The target, a bacterial VOC family protein, had the sequence: MGLMGVSQDRPEPDSLSGRISALSSVAIEIRNPDIARHFYTETLGMQLVSNGEGPHAPLLVQPCEGGPSLMLFRLLDASSELAAASASRLHWTGLSLTTDNVDAVYRRLQDRNVQVLQSPQTKPWGVRDCVFADPDGNVFNLVQSVPV

The starting design, a 69-residue minibinder, had the sequence: SIPEILRASKAEQERNRRILLGILSDFIKEGRASREEAAIIVKYFEENAESFTLQDLAQIHRELKKRPR

All structures and binding effects described here were computed, and none was measured.

In the starting model, the site comprised several target strands and nearby loops, with tryptophans at positions 92 and 125. Binder residues I41 and Y44 (helix 2), F52 (a loop), and D56, Q59, I60 and E63 (helix 3) surrounded target W125. Binder I40 lay against target P124, and binder D56 formed a salt bridge with target K123. Near the binder's N-terminus, P3 and L6 covered a largely hydrophobic patch of target L90, H91, W92, L117 and V139. Each design was compared with its parent, the best design up to that point.

I60V left predicted affinity about the same, and the parent was retained. Valine, one carbon smaller than isoleucine, still rested against target W125 from helix 3. A smaller branched hydrophobic side chain apparently sufficed in this background.

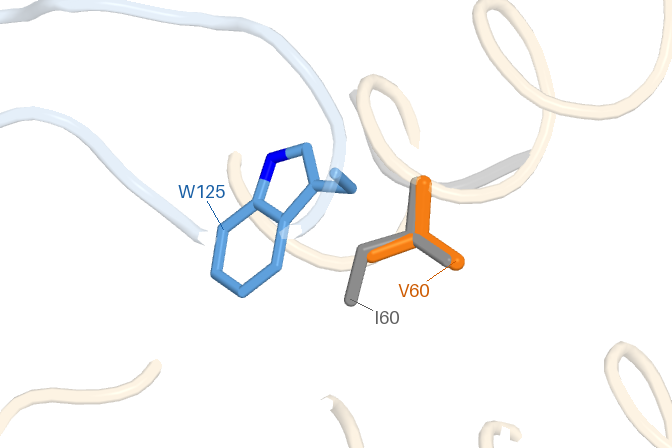
Binder mutation I60V beside target W125, with the old side chain in gray, the new one in orange and the target residue in blue. The close-ups each come from a single predicted structure, whose polar contacts are dashed; only those that persist from model to model count as bonds in the text.

L6A+Q55E+I60F was predicted to destabilize the complex and was dropped. In the parent, binder L6 lay in the patch around target W92, Q55 hydrogen-bonded to the backbone of target G94, and I60 touched target W125. The mutant could not be placed reliably on the target. Lost hydrophobic surface at 6, a lost hydrogen-bond donor at 55 and extra bulk at 60 were all possible causes, but they could not be separated.

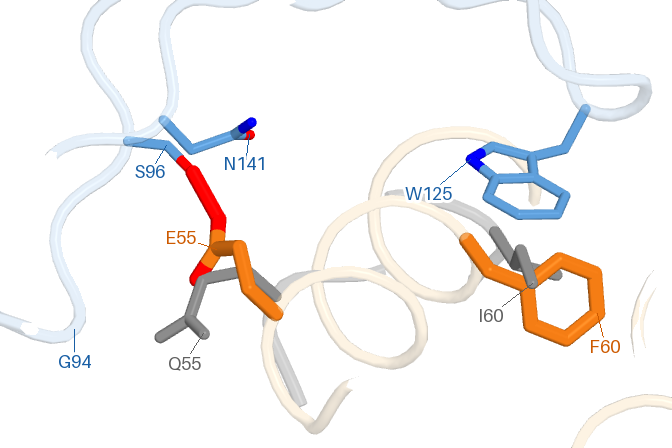
Binder mutations Q55E and I60F with target G94, S96, W125 and N141.

P3M made the design less likely to bind, by the model, and was not kept. Proline in the binder's N-terminal loop had contacted target L90 and L117, whereas the methionine variant had no dependable binding geometry. Since methionine is also hydrophobic, the compact shape of proline or its restraint on the backbone may have mattered.

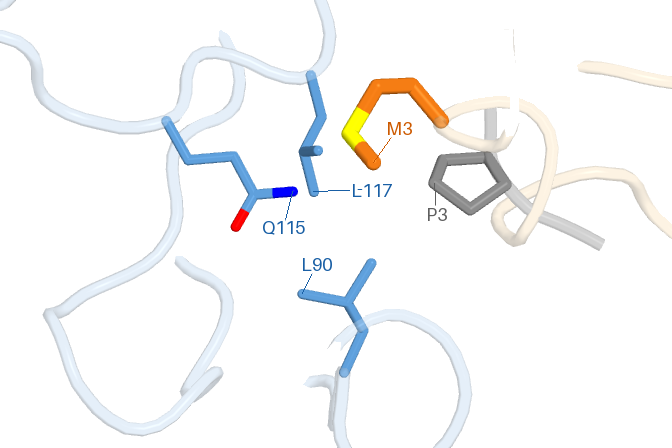
Binder mutation P3M with target L90, Q115 and L117.

S25D was predicted to be harmless but offered no gain, so the parent stayed. Neither serine nor aspartate at this helix 1 position made a persistent contact with the target, consistent with the added negative charge having little effect.

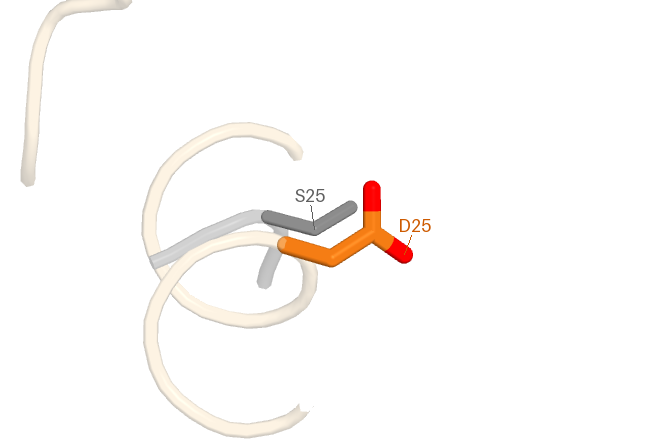
Binder mutation S25D, with no target residue near enough to be drawn.

With E63D, predicted affinity was much lower, and the mutation was discarded. The glutamate on helix 3 had lain against target W125 and V127 and hydrogen-bonded to target S145. Aspartate keeps the charge but is one methylene shorter, which suggested that reach and packing surface mattered here. The mutant's position on the target was too uncertain to show which contacts suffered.

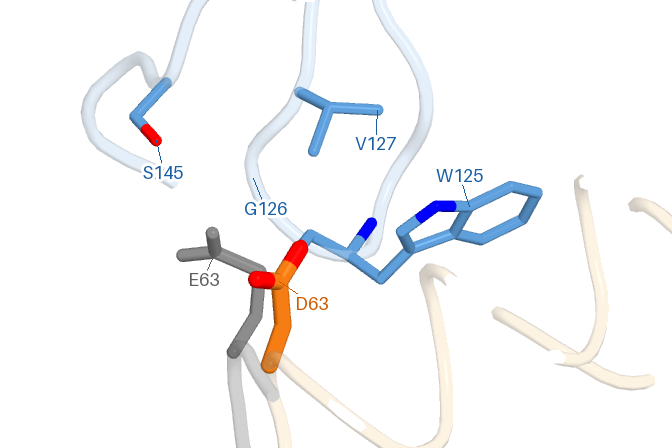
Binder mutation E63D with target W125, G126, V127 and S145.

R17Y was predicted to stabilize the complex, and this design became the parent. Neither residue at this helix 1 position steadily touched the target. Elsewhere, binder Q59 gained packing against target W125 and a hydrogen bond to target D129, and binder Q55 gained contact with target N141, while binder L6 lost its backbone hydrogen bond to target W92. The benefit may therefore have been indirect, through a shift in how helix 3 was seated.

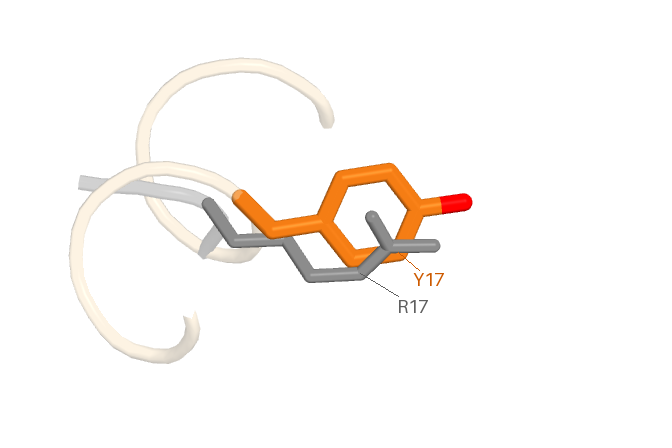
Binder mutation R17Y, with no target residue near enough to be drawn.

For I41H, the predicted effect was negative, and isoleucine was kept. On helix 2, isoleucine had contacted target W125, and histidine touched both P124 and W125. Touching more of the target loop thus brought no advantage, perhaps because a flat, polar ring fitted this nonpolar surface less well than a branched aliphatic group.

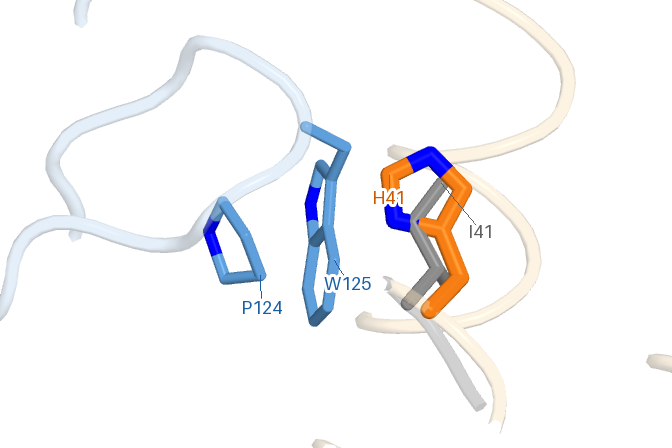
Binder mutation I41H with target P124 and W125.

E36K+V42I+Q55N gave higher predicted affinity, and all three mutations were carried forward. Positions 36 and 42 on helix 2 had no lasting target contact before or after. On helix 3, the shorter amide of N55 kept the contact with target N141 but lost that with W92. These contacts did not explain the gain, and the comparison could not assign it to any one mutation.

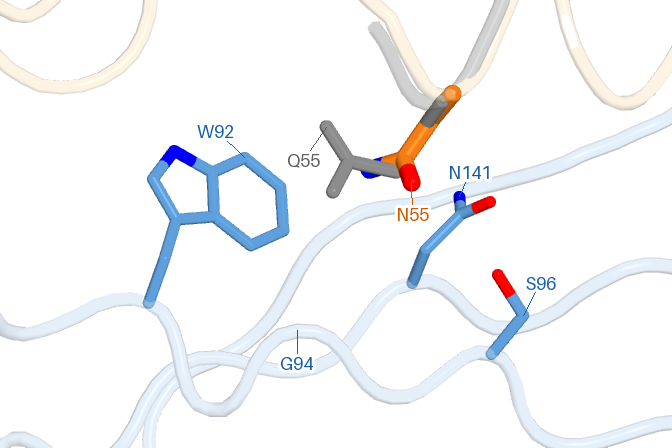
Binder mutation Q55N with target W92, G94, S96 and N141.

I60V, made on the new parent, was predicted to be harmful and was not adopted. Both side chains again contacted target W125, so the contacts offered no clear cause. Because the same mutation had been neutral in the starting design, the value of isoleucine's extra carbon appeared to depend on the rest of the binder.

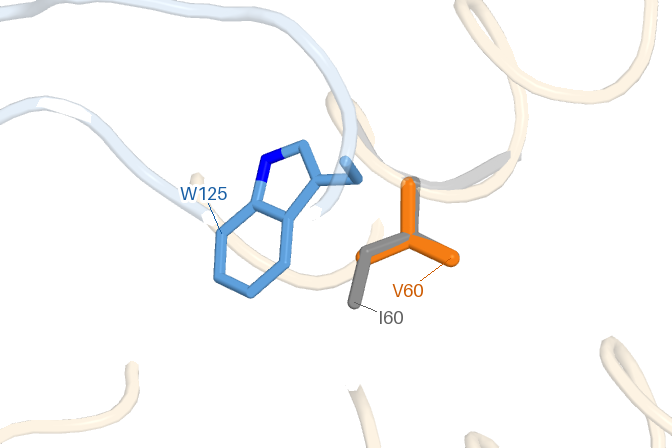
Binder mutation I60V with target W125.

I41L lowered predicted affinity sharply, leaving the parent in place. Leucine touched target P124 as well as W125, but binder I40 lost its contact with P124 and binder N55 lost its contact with target N141. Leucine matches isoleucine in size and hydrophobicity but branches farther from the backbone. Together with I41H, this suggested that the position needed the particular shape of isoleucine.

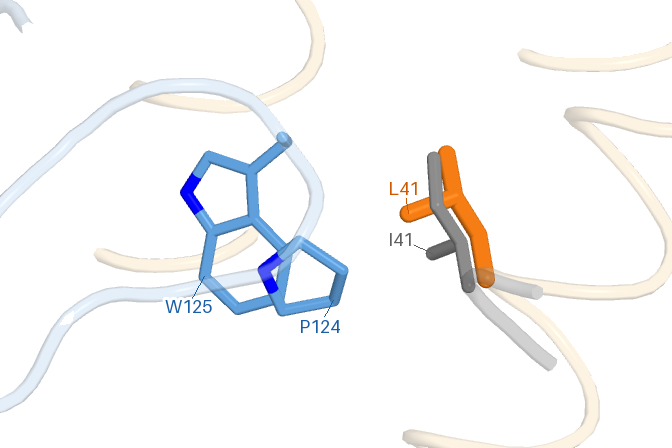
Binder mutation I41L with target P124 and W125.

P3E was predicted to destabilize the complex strongly and was rejected. Proline had rested on target L117, whereas glutamate found no stable partner. The surrounding contacts also changed: binder I2 moved onto target L117 and V131, while binder I5 lost target W92, L6 lost target L117, and Y44 lost a hydrogen bond to target Q121. As with P3M, removing proline may have loosened the loop, and a charge would be a poor match for the leucine surface.

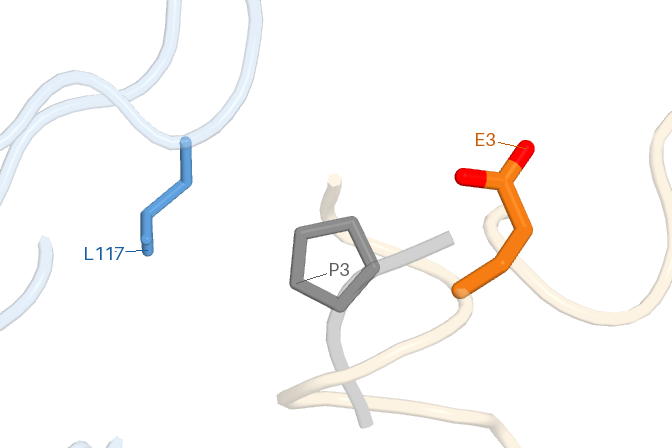
Binder mutation P3E with target L117.

L6Y+F52L+Q59N had a large negative predicted effect, and none of the mutations was kept. Binder Y6 retained contact with target W92 but not L117, and L52 only grazed target W125, against which phenylalanine had packed. Binder Q59 had hydrogen-bonded to target W125, D129 and N141; asparagine kept only the bond to N141 and lay against V143 instead of W125 and V127. New hydrogen bonds from binder N55 to target S96 and the G94 backbone evidently did not compensate. Any of the three mutations could have contributed.

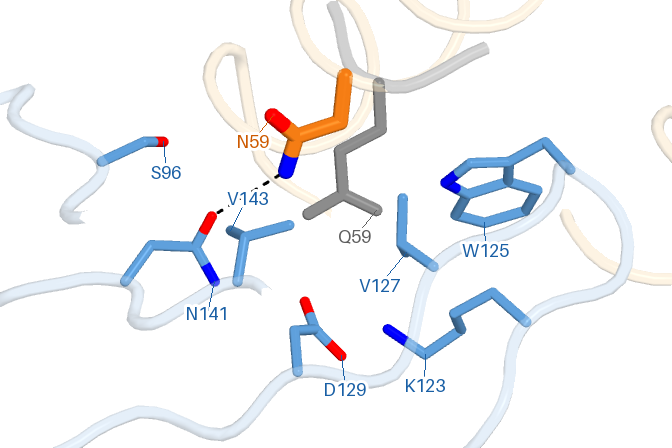
Binder mutation Q59N with target S96, K123, W125, V127, D129, N141 and V143.

N55Q, which restored the starting residue, left predicted affinity essentially unchanged, so asparagine remained. The longer glutamine reached target W92 in addition to N141, without evident benefit. This implied that the earlier gain from E36K+V42I+Q55N owed more to one or both helix 2 mutations than to position 55.

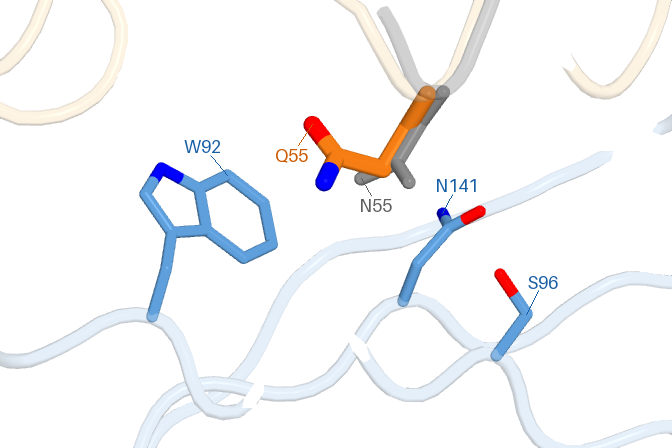
Binder mutation N55Q with target W92, S96 and N141.

D26N made the design more likely to bind, by the model, and was incorporated into the parent. It removed a negative charge from helix 1 with little change in size. Neither residue held a contact with the target, so the interface gave no direct explanation.

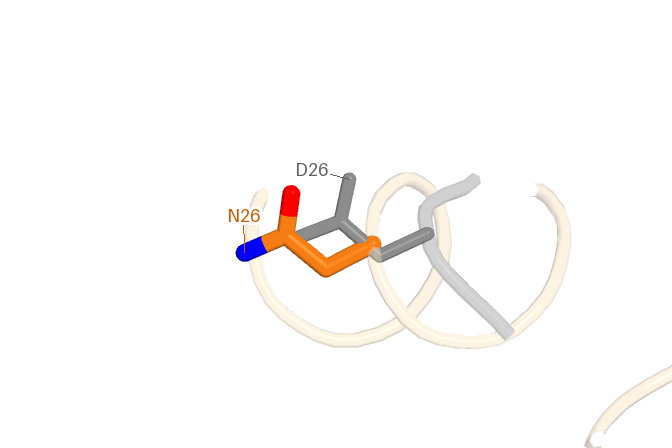
Binder mutation D26N, with no target residue near enough to be drawn.

N55Q, repeated on the parent carrying D26N, had a neutral predicted effect and was not carried forward. Here both amides contacted target W92 and N141, and binder P3 gained contact with target L117. The two residues again appeared interchangeable.

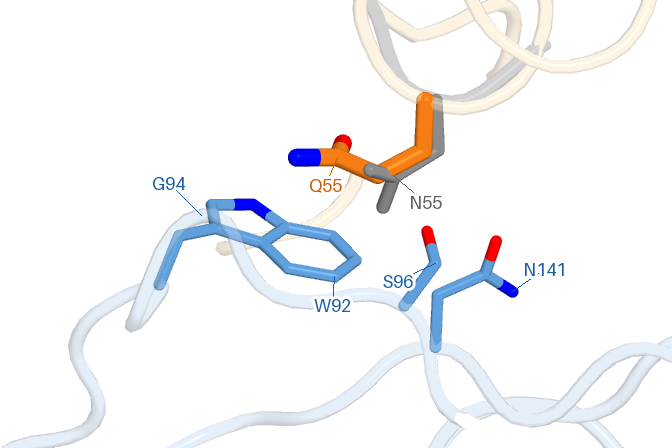
Binder mutation N55Q with target W92, G94, S96 and N141.

Q59V was predicted to be very harmful, and glutamine was retained. Valine preserved the packing against target V127 and V143, but lost that against W125 and could not form the hydrogen bonds to W125, D129 and N141. Binder L6 also lost target V131, and binder Y44 lost its bond to target Q121. Position 59 seemed to require an amide long enough to reach these polar partners, in line with the design containing Q59N.

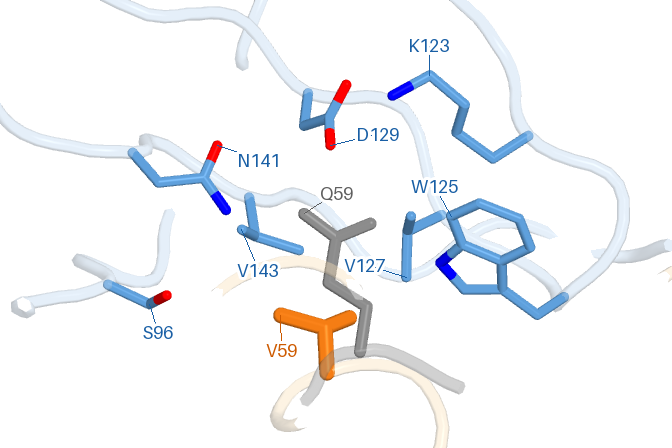
Binder mutation Q59V with target S96, K123, W125, V127, D129, N141 and V143.

For R15E, the predicted effect was positive, and the design became the parent. This charge reversal on helix 1 involved no persistent target contact on either side of the change. Altered electrostatics within the binder or at longer range may have contributed, but the contacts did not reveal a cause.

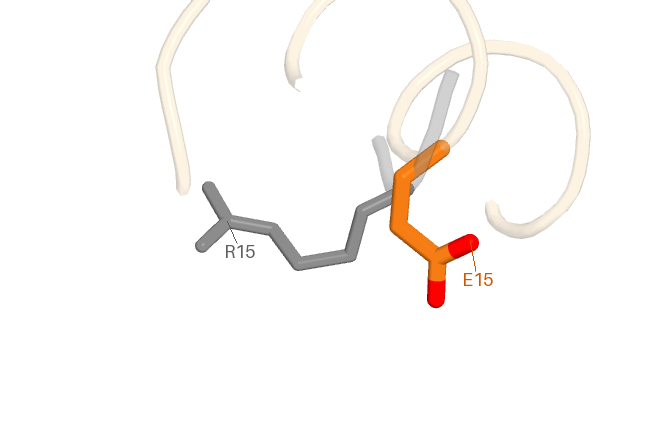
Binder mutation R15E, with no target residue near enough to be drawn.

I60E made the design far less likely to bind, by the model, and was discarded. Glutamate still touched target W125, but binder L6, I40 and N55 lost contact with target V131, P124 and W92, respectively. Binder I41 gained target P124, and N55 gained a hydrogen bond to target N141. A plausible cost was the partial burial of a carboxylate against the tryptophan ring, where isoleucine had supplied nonpolar surface.

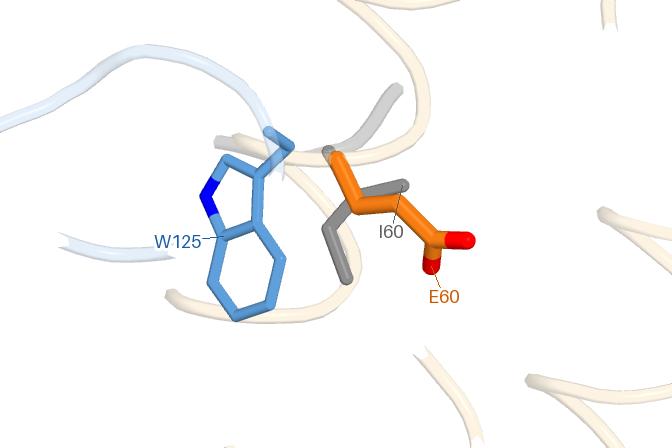
Binder mutation I60E with target W125.

With E4F+L6F+Y44W, predicted affinity was lower, and the parent stood. Binder position 4 had no steady partner with either residue. L6 had packed against target W92, L117 and V131, whereas F6 only brushed W92, L117 and V139. Binder W44 still lay along target K123, P124 and W125, but, lacking the tyrosine hydroxyl, touched target Q121 without a hydrogen bond. Poorer fit at 6 and the lost bond at 44 were both plausible causes, though neither was isolated.

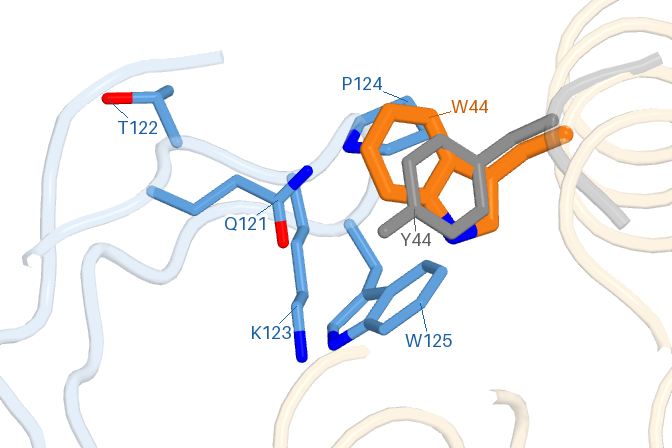
Binder mutation Y44W with target Q121, T122, K123, P124 and W125.

The best design carried R15E+R17Y+D26N+E36K+V42I+Q55N. Its predicted affinity was much higher than that of the starting design, and its interface was modelled with confidence.

Its sequence was: SIPEILRASKAEQEENYRILLGILSNFIKEGRASRKEAAIIIKYFEENAESFTLNDLAQIHRELKKRPR

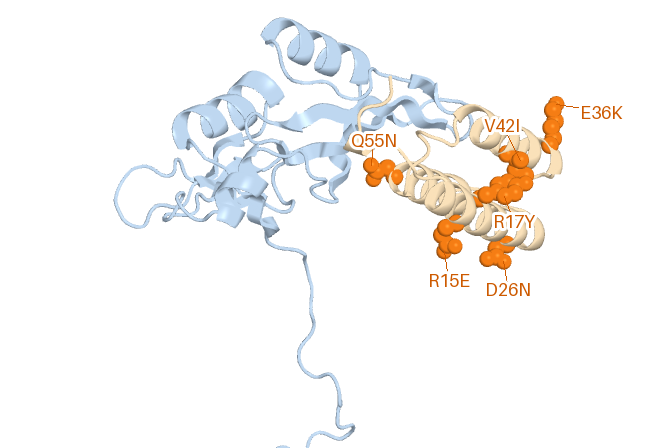
The whole final complex, with the target in pale blue, the binder in pale orange and the side chains that differ from the start as orange spheres.

Overall, the predictions favored a binder that enclosed target W125 with closely fitting side chains: isoleucine at 41 and 60, a long hydrogen-bonding amide at 59, and glutamate rather than aspartate at 63. The best design also kept binder F52 against target W125, I40 against target P124, Y44 bonded to target Q121, and D56 paired with target K123, although none of these was mutated alone. At the patch around target W92 and L117, the predictions favored proline at binder position 3, accompanied by the aliphatic I5 and L6. Position 55 accepted either asparagine or glutamine.

The predictions disfavored shorter side chains at 59 and 63, negative charge at 3 and 60, and even a conservative change of shape at 41. Replacements of L6 also fared poorly, though they were only made in combinations. Every predicted gain involved helix 1 or helix 2 positions without steady target contact, and these mutations moved the net charge in both directions. The favored approach for this target was thus to preserve the side chains fitted around its two tryptophans and to vary the helical positions outside the interface.